Nanobody design against human FDXACB1

The target is a domain of human ferredoxin-fold anticodon-binding domain-containing protein 1 (FDXACB1). The site spans two helices, neighbouring strands and a connecting loop.

Target sequence: LYPPCYVHDVSFWIDQKKGFDELEFHTVARAVSQDTIISIQFLSRFQHPKTQQVSLCYRLTYQTCDKALTQQQVASMQSQFRKEIQQHLYVIPR

Starting nanobody: QVQLQESGGGLVQPGGSLRLSCAASGFTFSSYAMYWVRQAPEKGLEWVSTINTGGDTIYYKDSVKGRFTVSRDNAKNTLYLQMNSLKPEDAAQYYCARDTYTYTYEGSVRTATWSFQYRGQGTQVTVSS

All structures and binding outcomes here are computed predictions, not measurements. Numbering runs sequentially along each chain and follows no antibody scheme. Every swap is in the nanobody, and each variant is built on and compared with the template, the best design so far.

Variant 1. Y59W replaces a CDR2 tyrosine that rests on target V28 and A31 and hydrogen-bonds to E84 and H88, while T113I replaces a CDR3 threonine lying against target S39. Predicted binding is greatly improved, and this becomes the template. W59 loses the H88 bond, keeps the other contacts and reaches target T27; I113 has no stable partner. Binder Y101 gains a hydrogen bond to target R30, and binder W114 meets target I38. The larger ring may cover the helix better, but neither swap is tested alone.

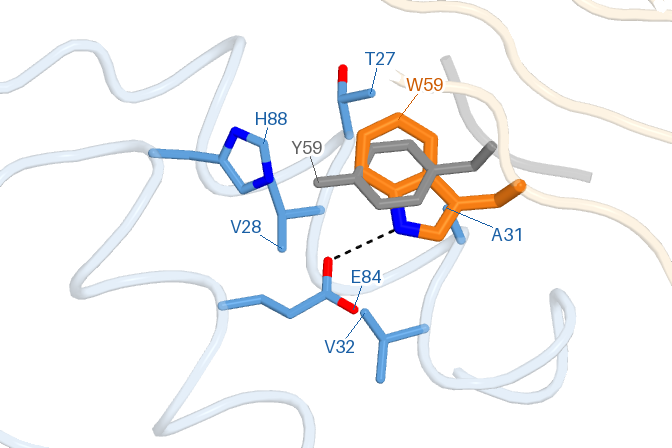
Y59W beside target T27, V28, A31, E84 and H88, with the old side chain gray, the new one orange and target residues blue. In every panel, a dashed line is a polar contact in that particular model; a bond that most other predictions lack is treated as absent in the text.

Variant 2. W59Y and I113T reverse both swaps, removing the tryptophan from target T27, V28, A31 and E84, and K61A shortens a framework lysine that grazes target Q34. The combination is expected to hurt badly. The nanobody cannot be placed reliably, so no contacts explain the result, though undoing the earlier gain is a plausible cause.

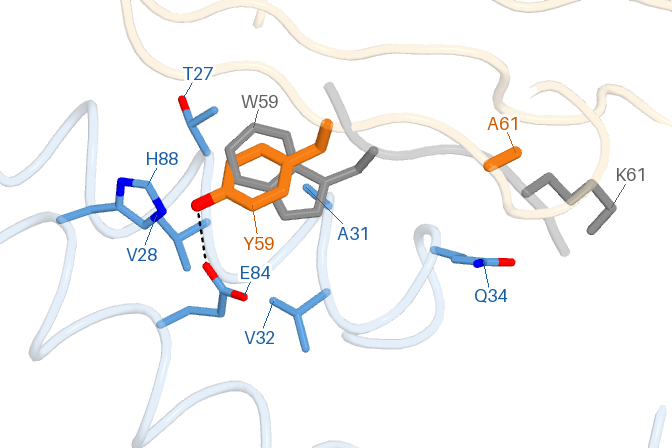
W59Y and K61A with target V28, A31, Q34 and E84.

Variant 3. D56S changes a CDR2 residue with no lasting target contact, and W59Y again takes the indole off target T27, V28, A31 and E84. Predicted binding is sharply reduced. Y59 trades T27 for V32 and keeps the E84 bond. Binder Y103 and W114 gain contacts, but binder Y35, T57 and Y101 stop packing against target R30, H88 and L23, respectively, which may account for the loss.

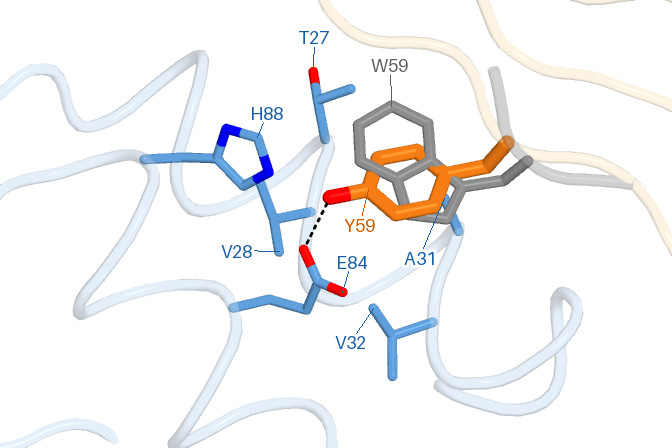
W59Y among target T27, V28, A31, V32 and E84.

Variant 4. W59Y, at the same helical patch, is paired with F116Y, at a CDR3 phenylalanine that only brushes target R30 and D35. Predicted binding is essentially unchanged, and the template stays. Y59 touches target A31 and V32 and bonds to E84, while the new Y116 hydroxyl bonds to target D35. Binder D62 also adds a bond to target Q34. A gain at one swapped position may offset a loss at the other.

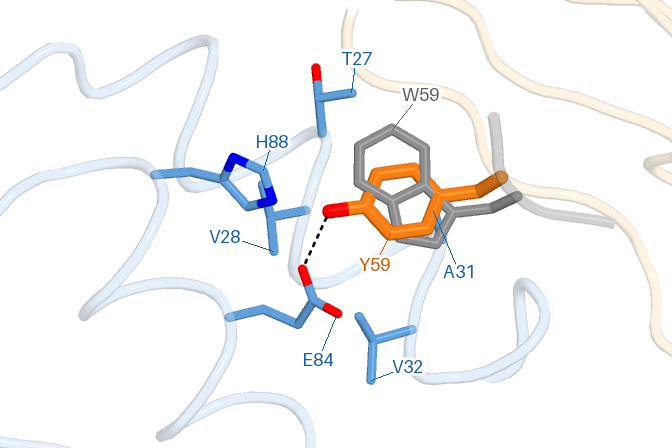
W59Y facing target A31, V32 and E84.

Variant 5. T53S and I113T alter residues without stable target partners, and W59Y replaces the ring covering target T27, V28 and A31. A large reduction in binding is predicted. S53 stays free, T113 returns to target S39, and Y59 meets target A31, V32 and E84. Thinner coverage of the helix, here without Y116 to compensate, may be responsible.

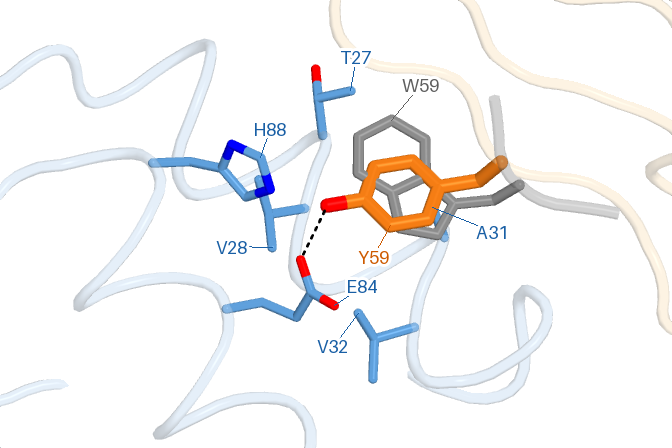
W59Y alongside target T27, V28, A31 and V32.

Variant 6. T50Y changes a residue lightly touching target T27 and A31, and Y103N one skimming target E22, L23 and H26. W114Y replaces a CDR3 tryptophan nestled against target R30 and I37 through I40. Together they are expected to hurt considerably. Y50 reaches target L23 and T27, while N103 has no steady partner. Y114 keeps R30 and bonds to target H26 but leaves I37 through I40, suggesting that the smaller ring cannot bridge helix and strand. The other swaps may share the blame.

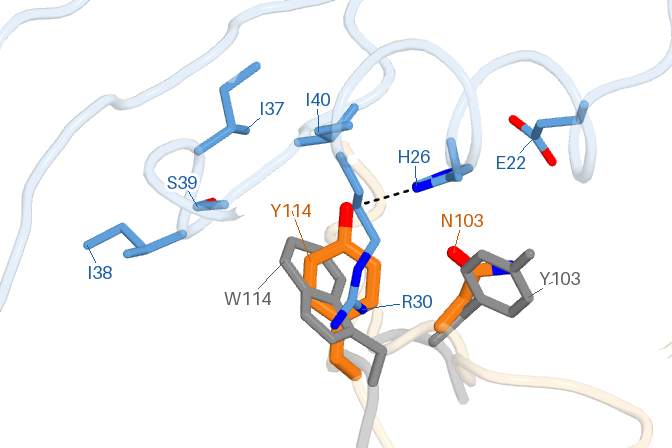
W114Y and Y103N with target E22, H26, R30 and I37 through I40.

Variant 7. F116Y alone adds a hydroxyl to the ring that brushes target R30 and D35. Predicted binding is improved, and the swap joins W59 and I113 in the template. Y116 hydrogen-bonds to D35, probably turning a marginal contact into a useful one by giving the carboxylate a donor. Comparison with variant 4 also favors W59 over Y59 in this background.

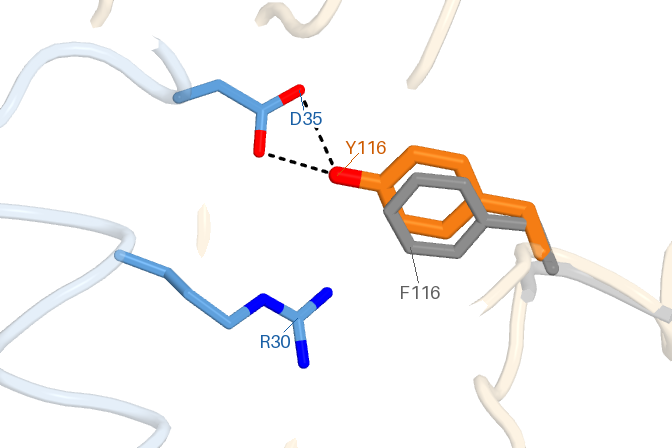
F116Y next to target R30 and D35.

Variant 8. T57Y changes a residue against target H88, T111S one bonded to target Q41, and I113N one now resting on target S39. W114H replaces the indole spanning target R30 and I37 through I40. Predicted binding is severely reduced, and no dependable binding geometry emerges. Smaller or more polar CDR3 side chains may strip packing from the strand, although the bulkier Y57 could also interfere.

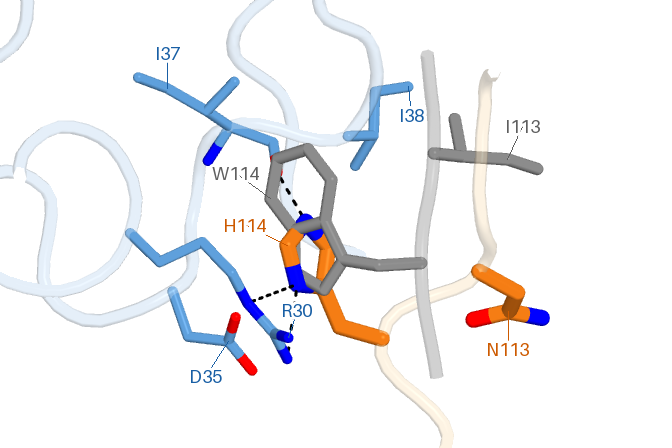
W114H and I113N near target R30, D35, I37 and I38, with the old binder laid onto the new pose.

Variant 9. T50M alters the light contact with target T27 and A31. D99L removes a CDR3 salt bridge to target R30, and R110F replaces an arginine that pairs with target E22 and lies along F42. These swaps are expected to hurt greatly. The modelled complex is too uncertain to show contacts, but hydrophobic replacements would likely leave both target charges without their partners.

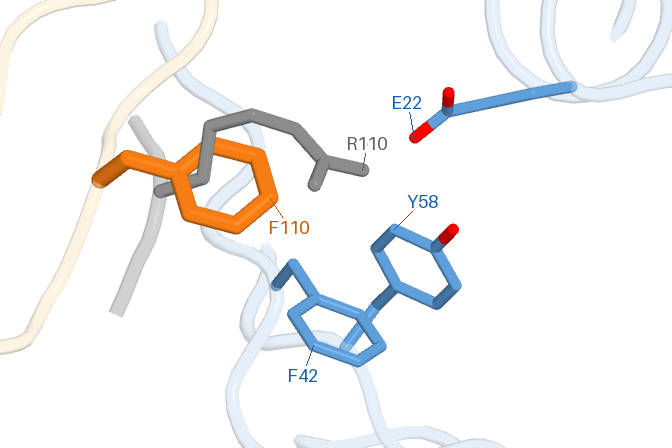
R110F beside target E22, F42 and Y58.

Variant 10. T53S, D56S and T100I change residues with no persistent target contact. W59Y replaces the ring now against target V28, A31 and H88 and bonded to E84, and I113T changes the residue on target S39. Predicted binding is slightly improved, and all five swaps enter the template. Y59 contacts V28, A31 and V32 and bonds to both E84 and H88; T113 keeps S39. Binder N52 and T57 gain bonds to target E24 and H88, respectively. S53, S56 and I100 remain free but may help the loops settle in a way that suits tyrosine at 59.

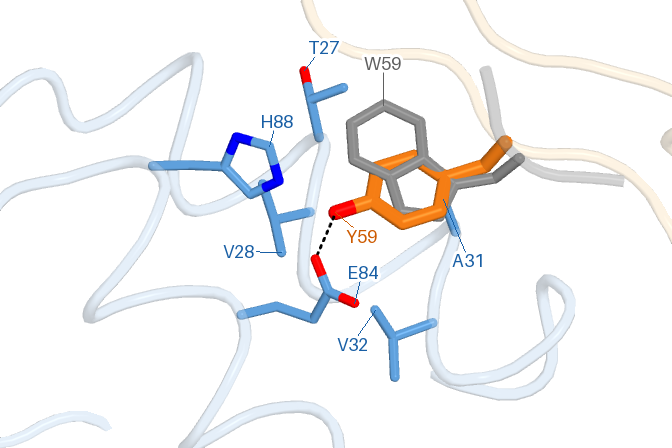
W59Y with target V28, A31, V32, E84 and H88.

Variant 11. K61A trims the lysine grazing target Q34, I100V shortens a noncontacting residue, and A112S changes one whose backbone pairs with target I40. Predicted binding is about the same, so the template is kept. S112 retains that pairing and bonds to target H26. Lost bonds from binder Y35 and D62 to target R30 and Q34 may cancel the gain.

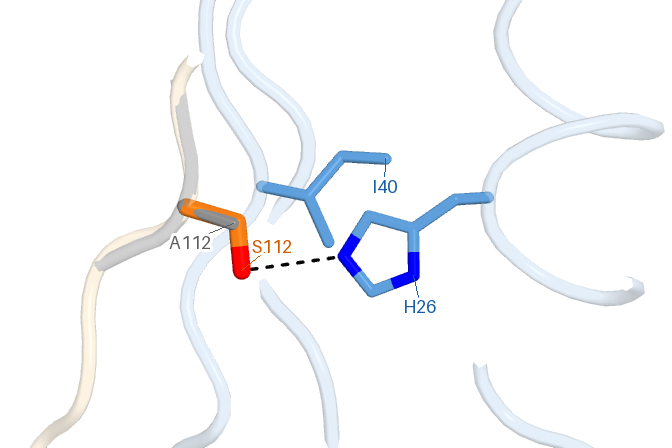
A112S with target H26 and I40.

Variant 12. S31R, at a CDR1 position without a stable partner, accompanies K61A near target Q34 and the noncontacting I100V. The set is expected neither to help nor to hurt, and is not kept. R31 and V100 find no lasting contact and A61 still grazes Q34, consistent with peripheral positions, although binder D62 loses a bond to Q34.

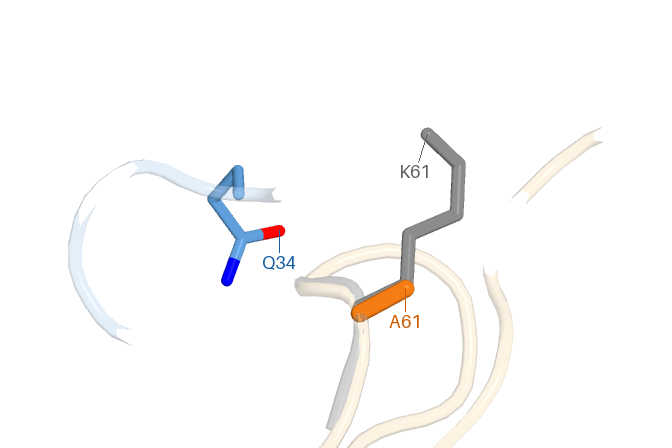
K61A beside target Q34.

Variant 13. A33T changes a CDR1 alanine just touching target T27, S53R a free serine, and K61A the lysine by target Q34. Predicted binding is effectively unchanged, leaving the template in place. T33 bonds to T27 and R53 forms a salt bridge with target D21, while binder D62 and T113 lose contacts. The new polar pairs may only repay the cost of shedding water.

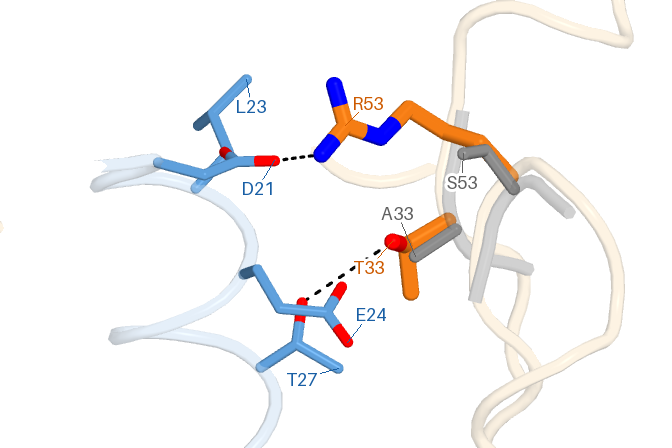
S53R and A33T with target D21, L23, E24 and T27.

Variant 14. A33V enlarges the alanine by target T27, along with K61A near target Q34 and the noncontacting I100V. Little change in binding is predicted, and the template stands. V33 still only skims T27. Binder N52 and T57 lose their respective bonds to target E24 and H88, suggesting that these are dispensable.

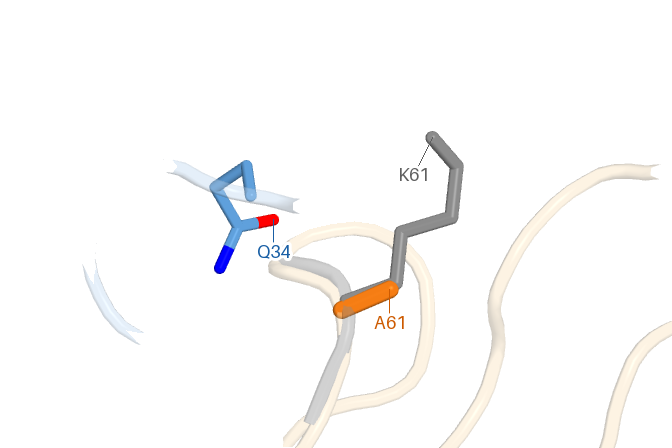
K61A and target Q34.

The best design overall is variant 10, whose predicted binding is greatly improved over the start. Its net swaps are T53S, D56S, T100I and F116Y.

Final nanobody: QVQLQESGGGLVQPGGSLRLSCAASGFTFSSYAMYWVRQAPEKGLEWVSTINSGGSTIYYKDSVKGRFTVSRDNAKNTLYLQMNSLKPEDAAQYYCARDIYTYTYEGSVRTATWSYQYRGQGTQVTVSS

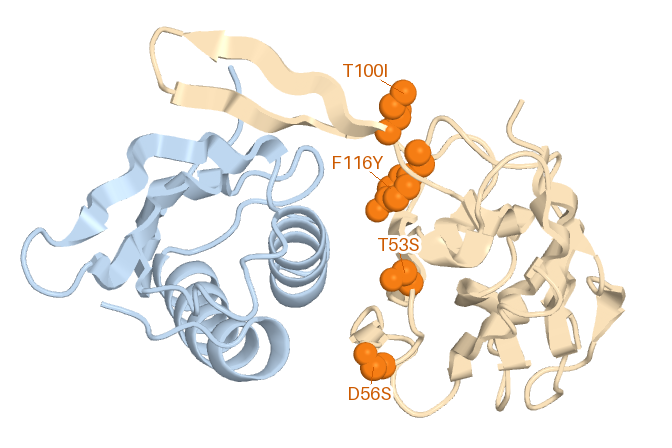
The final complex, with the target pale blue, the binder pale orange and side chains that differ from the start as orange spheres.

The predictions favor a binder that covers both strand and helices. In CDR3, the backbones of R110 and A112 pair with target F42 and I40, and a large aromatic, W114, spans target R30 and I37 through I40. Binder D99 and R110 complement the charges of target R30 and E22. Tyrosine at 116, bonding to target D35, is the only swap shown to help predicted binding on its own.

On the helical side, binder W47 covers target A31, Q34 and D35, and position 59 suits an aromatic that can hydrogen-bond to target E84, with tryptophan or tyrosine preferred according to the surrounding sequence. Variants adding polar contacts at binder 33, 53 or 112 bring no net predicted gain. The predictions argue against shrinking W114 or making D99 and R110 hydrophobic, though these changes appear only in combination with other swaps.